# Mutating a minibinder against a Kribbella metallo-endopeptidase

The target is an ImmA/IrrE family metallo-endopeptidase from Kribbella.

Target sequence: MSKESEKTRRLWVALRHQAQLKGFRVVVRSMEATASAYCDYGTKKVVISDRLNPADALARLAHEVGHVYLHTNLSLQDRGIREIEAELFAYAMLADHGIRPDDSLLHYIASWAMRVAPHAPEDLVGTISEQLVPATRQVSVQVHRYLRDHMQPARSGPAEPPFLPSDHDGPVL

Starting binder sequence: DVEEYLRRGGSSAIEEIWDRWMAIMIIKKAVKRYREEYGIDVSDPEARREIVRRLMPKLRKKYPKLPDEDLEDFIYKVLDE

Every structure and every effect on binding described here is a computed prediction, not a measurement.

## Ser11 to Gly

Problem: What happens when the binder's Ser11 becomes Gly?

Solution: The mutation is expected to enhance affinity and enters the working design. This loop serine has no lasting target contact, whereas glycine grazes the target's Asp96. Glycine's flexibility may help the neighbouring helices settle.

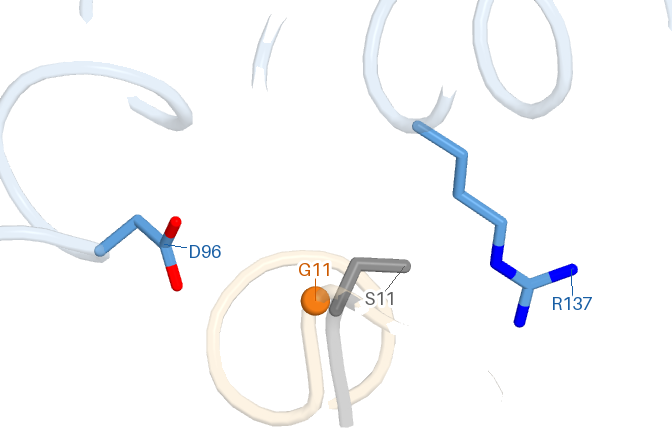
Ser11 to Gly, with the old side chain gray, the new residue orange, and target Asp96 and Arg137 blue. Throughout, dashed lines are the polar contacts of just the one model drawn; the description keeps to bonds found in a majority of the models.

## Tyr5 to Ala

Problem: How does changing Tyr5 to Ala affect the binder?

Solution: It is predicted to be damaging, so tyrosine stays. From helix 1, tyrosine hydrogen-bonds to target Asp96 and Ser140 and rests against Val141 and His144. Alanine keeps none of this, which probably explains the loss.

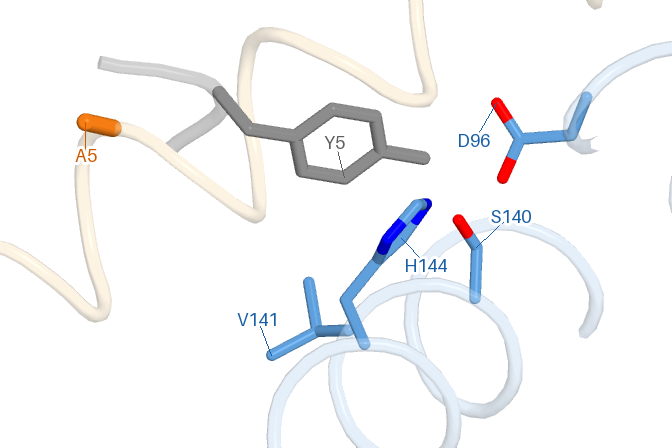
Tyr5 to Ala, beside target Asp96, Ser140, Val141 and His144.

## Phe74 to Leu

Problem: What about Phe74 to Leu, in the binder's helix 4?

Solution: This is expected to reduce affinity and is dropped. Both side chains meet target Asp103, and binder Lys77 even gains a hydrogen bond to target Ser104, so the contacts leave the result unexplained.

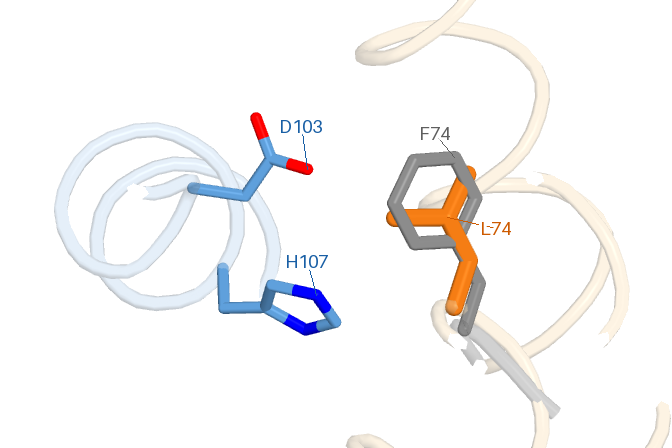
Phe74 to Leu, near target Asp103 and His107.

## Leu6 to Lys and Glu81 to Lys

Problem: What follows when binder Leu6 and Glu81 both become Lys?

Solution: The pair is predicted to be damaging and is set aside. Position 6 loses its hydrophobic contact with target Val141, and position 81 its faint contact with His107 and Ser111. Either mutation could be responsible.

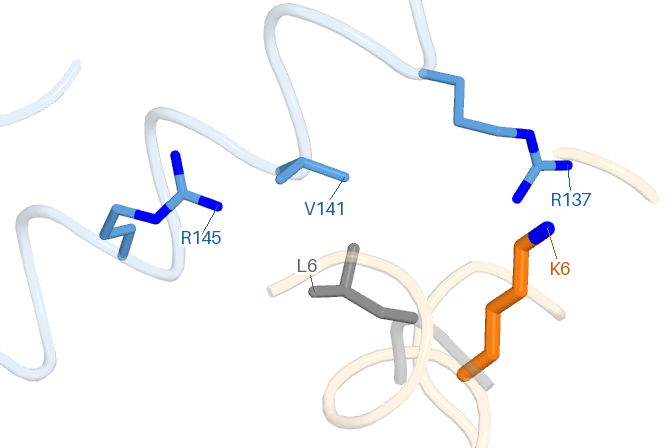
Leu6 to Lys, with target Arg137, Val141 and Arg145.

## Arg20 to Lys

Problem: How does Arg20 to Lys fare in the binder's helix 2?

Solution: It is predicted to be tolerated, but without a gain, arginine stays. Lysine likewise forms a salt bridge with target Asp103, touches Leu106 and lies near the positive Arg100. Binder Glu16 loses its bridge to that arginine at no evident cost.

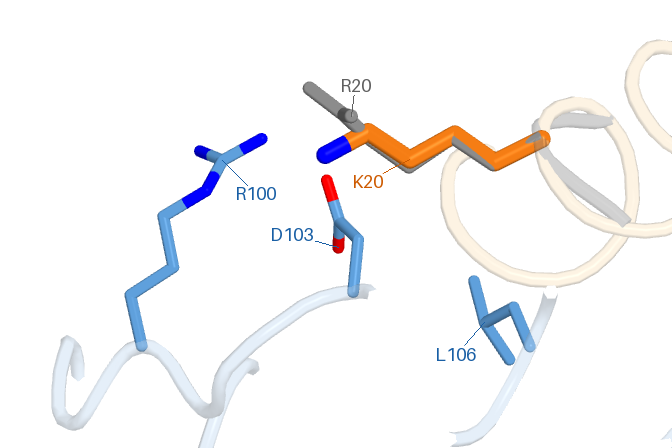
Arg20 to Lys, among target Arg100, Asp103 and Leu106.

## Trp18 to Asp and Lys28 to Thr

Problem: What do Trp18 to Asp and Lys28 to Thr do together in helix 2?

Solution: They are expected to reduce affinity, and neither is kept. Aspartate hydrogen-bonds to target Ser129 but gives up Leu88, Leu132 and Val133. Threonine loses lysine's hydrogen bond to target Ser111 and only brushes Ala110 and Met114. A charge beside a hydrophobic patch may hurt, as may threonine's shorter reach.

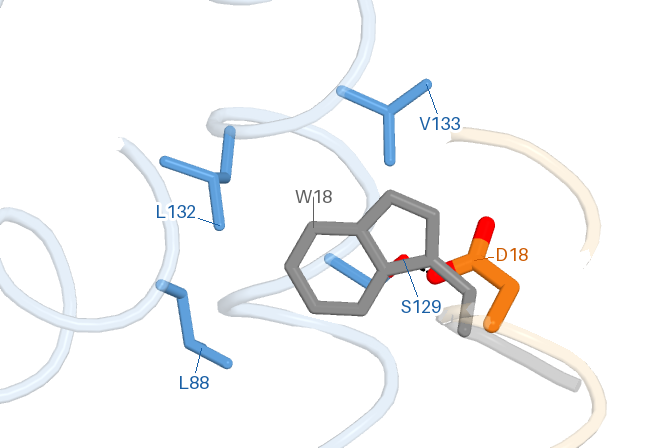
Trp18 to Asp, with target Leu88, Ser129, Leu132 and Val133.

## Glu16 to Tyr and Ile24 to Phe

Problem: Where do Glu16 to Tyr and Ile24 to Phe take the binder?

Solution: This design is predicted to be severely damaging to affinity and is discarded. Tyrosine forfeits the salt bridge to target Arg100, while phenylalanine keeps Leu106 and His107 and adds Ala110. The binder's helix 1 loses contacts with target Asp96, Val141 and His144, suggesting that the added bulk disturbs its seating.

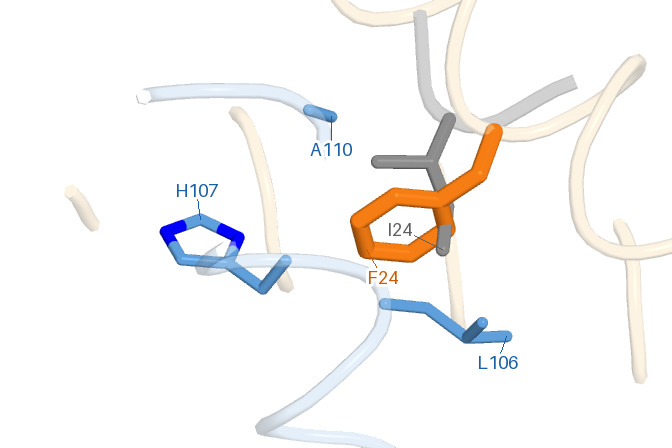
Ile24 to Phe, beside target Leu106, His107 and Ala110.

## Arg20 to Phe

Problem: What if binder Arg20 becomes Phe?

Solution: The mutation is expected to reduce affinity, so arginine remains. The salt bridge to target Asp103 disappears, as do binder Phe74's contact there and binder Glu16's bridge to target Arg100. Since lysine is tolerated, positive charge seems to matter at position 20.

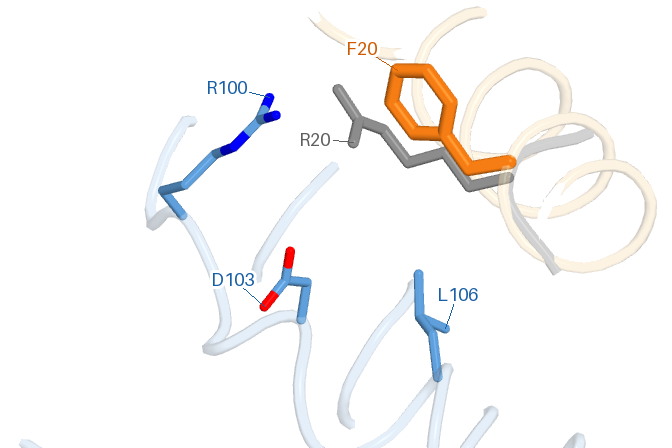
Arg20 to Phe, with target Arg100, Asp103 and Leu106.

## Trp21 to Phe and Ile24 to Val

Problem: How does the binder respond to Trp21 to Phe with Ile24 to Val?

Solution: The combination is predicted to be damaging and is left behind. Phenylalanine gains target Leu106 but loses Leu88 and Ile128, while valine holds only His107. The smaller side chains probably fill this surface less well, though their effects cannot be separated.

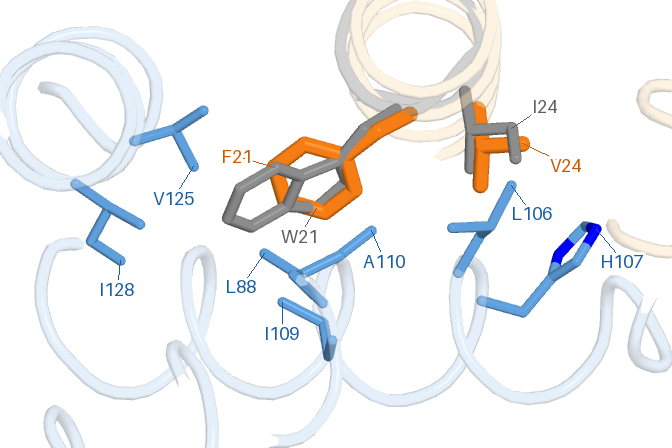
Trp21 to Phe and Ile24 to Val, with target residues including Leu88, Leu106, His107 and Ile128.

## Ala13 to Lys and Met25 to Leu

Problem: What comes of Ala13 to Lys and Met25 to Leu, both in helix 2?

Solution: They are predicted to be advantageous and join the working design. Lysine keeps alanine's contact with target Asp96. Leucine retains target Ala110, Met114 and Pro121 and adds Glu122 and Val125. Broader packing may help, as may a positive charge near the aspartate.

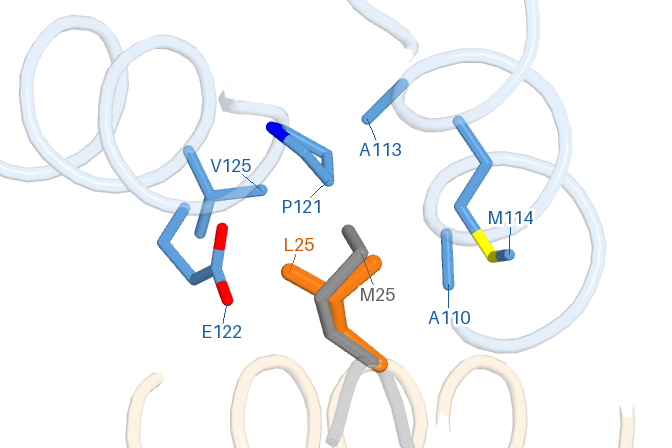
Met25 to Leu, among target residues including Ala110, Met114, Pro121, Glu122 and Val125.

## Leu6 to Phe and Trp18 to Leu

Problem: What is the effect of pairing Leu6 to Phe with Trp18 to Leu?

Solution: The pair is expected to enhance affinity, and both are carried forward. Phenylalanine still meets target Val141. Leucine keeps only target Ser129, but binder Ile14 now reaches Leu132 and Val133, tryptophan's former partners, and binder Trp21 gains target Ile84. This repacking may outweigh losses such as binder Tyr5's hydrogen bond to target Asp96.

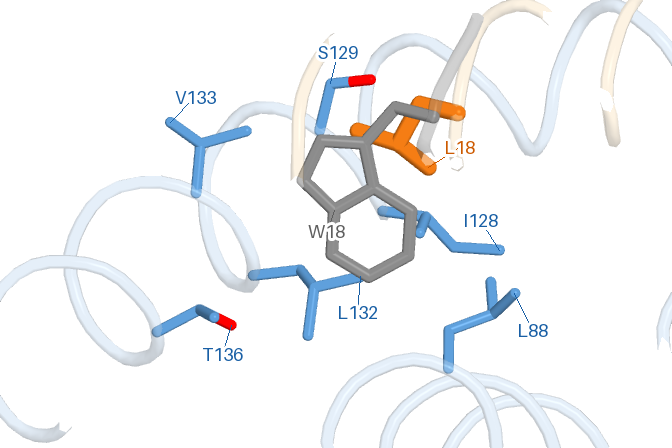
Trp18 to Leu, with target residues including Leu88, Ser129, Leu132 and Val133.

## Lys13 to Tyr and Glu81 to Phe

Problem: How do Lys13 to Tyr and Glu81 to Phe compare with the working design?

Solution: They are predicted to be damaging and are not adopted. Tyrosine adds a backbone hydrogen bond with target Asp96, and phenylalanine lies against Ser104 and His107, while binder Glu16 loses its salt bridge. These mixed changes offer no clear cause.

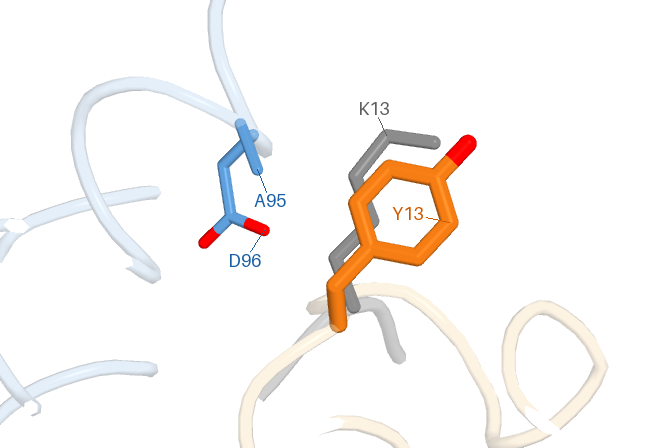
Lys13 to Tyr, beside target Ala95 and Asp96.

## Gly10 to Pro and Ile17 to Tyr

Problem: What should we expect from Gly10 to Pro with Ile17 to Tyr?

Solution: These mutations are expected to reduce affinity sharply and are dropped. Proline skims target Asp96, and tyrosine adds Leu88 to Tyr91 and Ala92. However, binder Ile14 loses target Leu132 and Thr136, and binder Glu15 its bridge to target Arg137. A stiffer loop or bulkier ring could be displacing the start of helix 2.

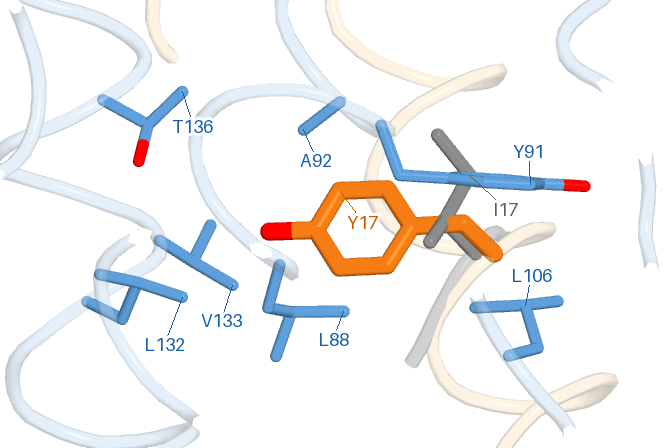
Ile17 to Tyr, with target residues including Leu88, Tyr91 and Ala92.

## Lys29 to Arg

Problem: What does Lys29 to Arg do to the binder?

Solution: It is predicted to be damaging, so lysine stays. Lysine bridges to target Glu122 and lies along Met114 and Pro121. With arginine the binder shifts, and this residue instead meets target Asp96, Ser140, Val141 and His144. Charge alone apparently does not preserve the arrangement.

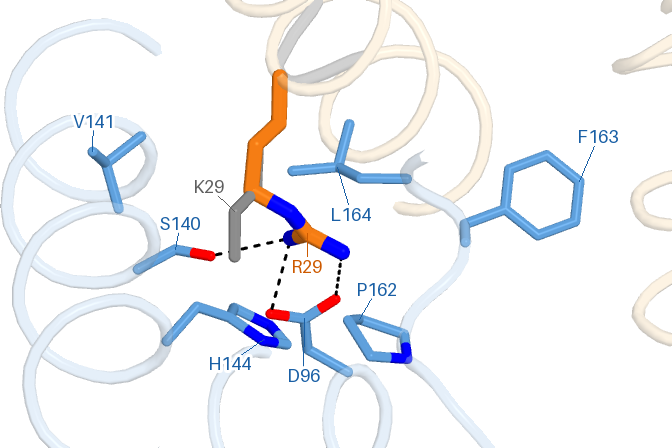
Lys29 to Arg, with the old binder overlaid on the new pose near target Asp96, Ser140 and His144.

## Ile17 to Gln and Leu25 to Arg

Problem: How does a design with Ile17 to Gln and Leu25 to Arg fare?

Solution: The pair is expected to reduce affinity and is discarded. The binder docks differently, with glutamine against target Glu122 and Gly126 and arginine bridging to Asp96. Polar side chains plausibly suit the original, largely hydrophobic patches poorly.

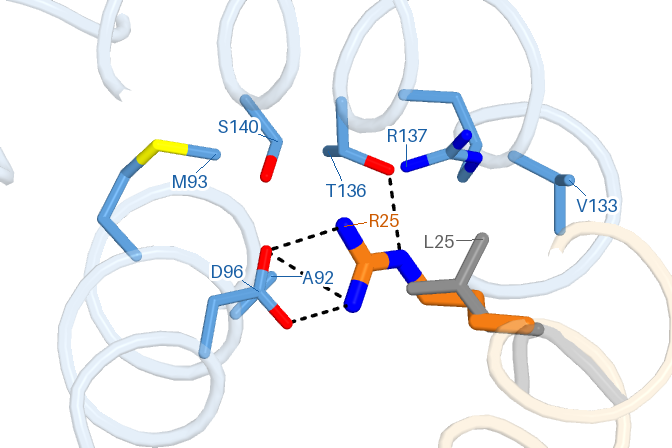
Leu25 to Arg, with the old binder overlaid on the new pose near target Asp96, Val133 and Thr136.

## Asp1 to Glu and Phe6 to Asp

Problem: What about Asp1 to Glu and Phe6 to Asp, at the binder's N-terminal end?

Solution: They are predicted to be tolerated, and the working design is unchanged. Either residue at position 1 just grazes target Arg148. Aspartate at position 6 loses target Val141, so that contact appears dispensable here, perhaps offset by helix 2 gaining contacts with target Glu122 and Val125.

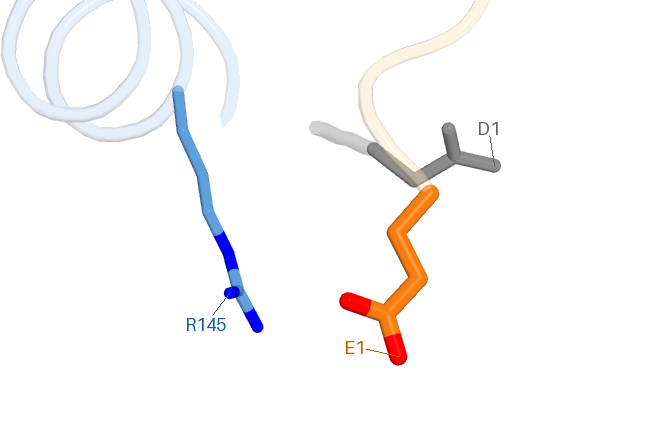
Asp1 to Glu, with the old binder overlaid on the new pose near target Arg145.

## Ile14 to Gln and Lys28 to Trp

Problem: What results from Ile14 to Gln with Lys28 to Trp?

Solution: Together they are predicted to be highly damaging, and neither is kept. Glutamine retains target Thr136 but loses Ala92, Leu132 and Val133. Tryptophan loses target His107, Ala110 and the hydrogen bond to Ser111. Helix 2 probably suffers at both sites.

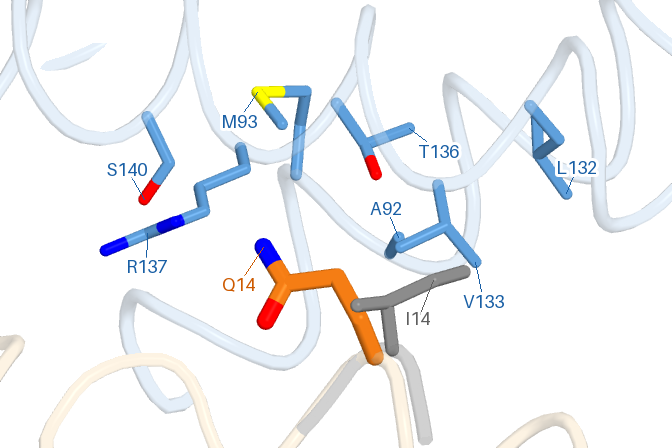
Ile14 to Gln, among target residues including Ala92, Leu132, Val133 and Thr136.

## Glu15 to Pro and Leu25 to Asn

Problem: How do Glu15 to Pro and Leu25 to Asn affect the binder?

Solution: They are expected to reduce affinity greatly and are rejected. The binder sits differently: position 15 trades its bridge to target Arg137 for contact with Leu106, and asparagine leaves the Met114 patch, merely brushing Val133. Proline may distort the helix, and asparagine is probably a poor substitute for hydrophobic leucine.

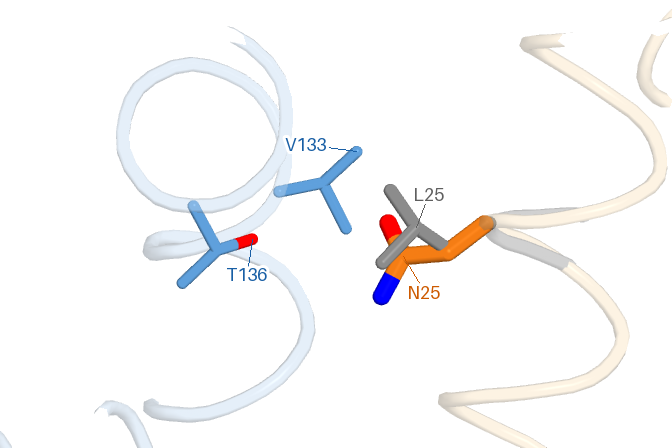
Leu25 to Asn, with the old binder overlaid on the new pose near target Val133 and Thr136.

## What this target wants

The best design carries Leu6 to Phe, Ser11 to Gly, Ala13 to Lys, Trp18 to Leu and Met25 to Leu. It is predicted to bind far better than the start, with a confidently modelled interface.

Final binder sequence: DVEEYFRRGGGSKIEEILDRWMAILIIKKAVKRYREEYGIDVSDPEARREIVRRLMPKLRKKYPKLPDEDLEDFIYKVLDE

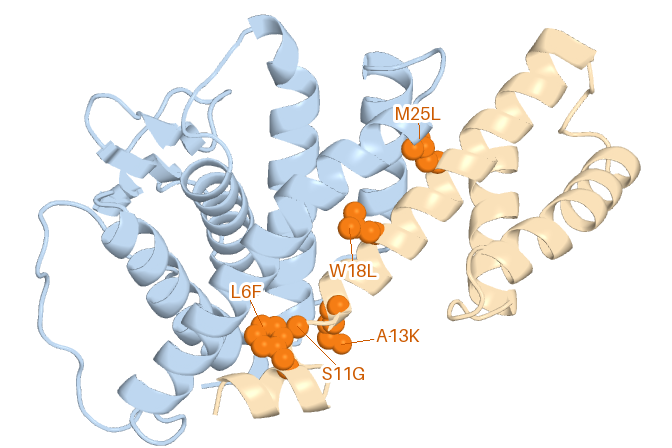
The final complex, with the target pale blue, the binder pale orange and the mutated side chains as orange spheres.

The predictions favor a hydrophobic face on the binder's helix 2: Ile14 against target Leu132 and Val133, Ile17 against Tyr91 and Ala92, Trp21 against Leu88 and Ile128, Ile24 against Leu106 and His107, and Leu25 against Met114 and Pro121. Much of this evidence comes from paired mutations.

Around that face, they favor binder Tyr5 hydrogen-bonding to target Ser140, a positive residue at 20 for Asp103, Glu15 for Arg137, Lys28 for Ser111 and Lys29 for Glu122. The binder also does well with a flexible Gly11, an aromatic Phe74, and the smaller Leu18 alongside Phe6.

They disfavor polar residues on the hydrophobic face, proline within helix 2, and bulky rings at binder positions 17, 24 and 28. Even conservative mutations deserve checking, because they can move the whole binder.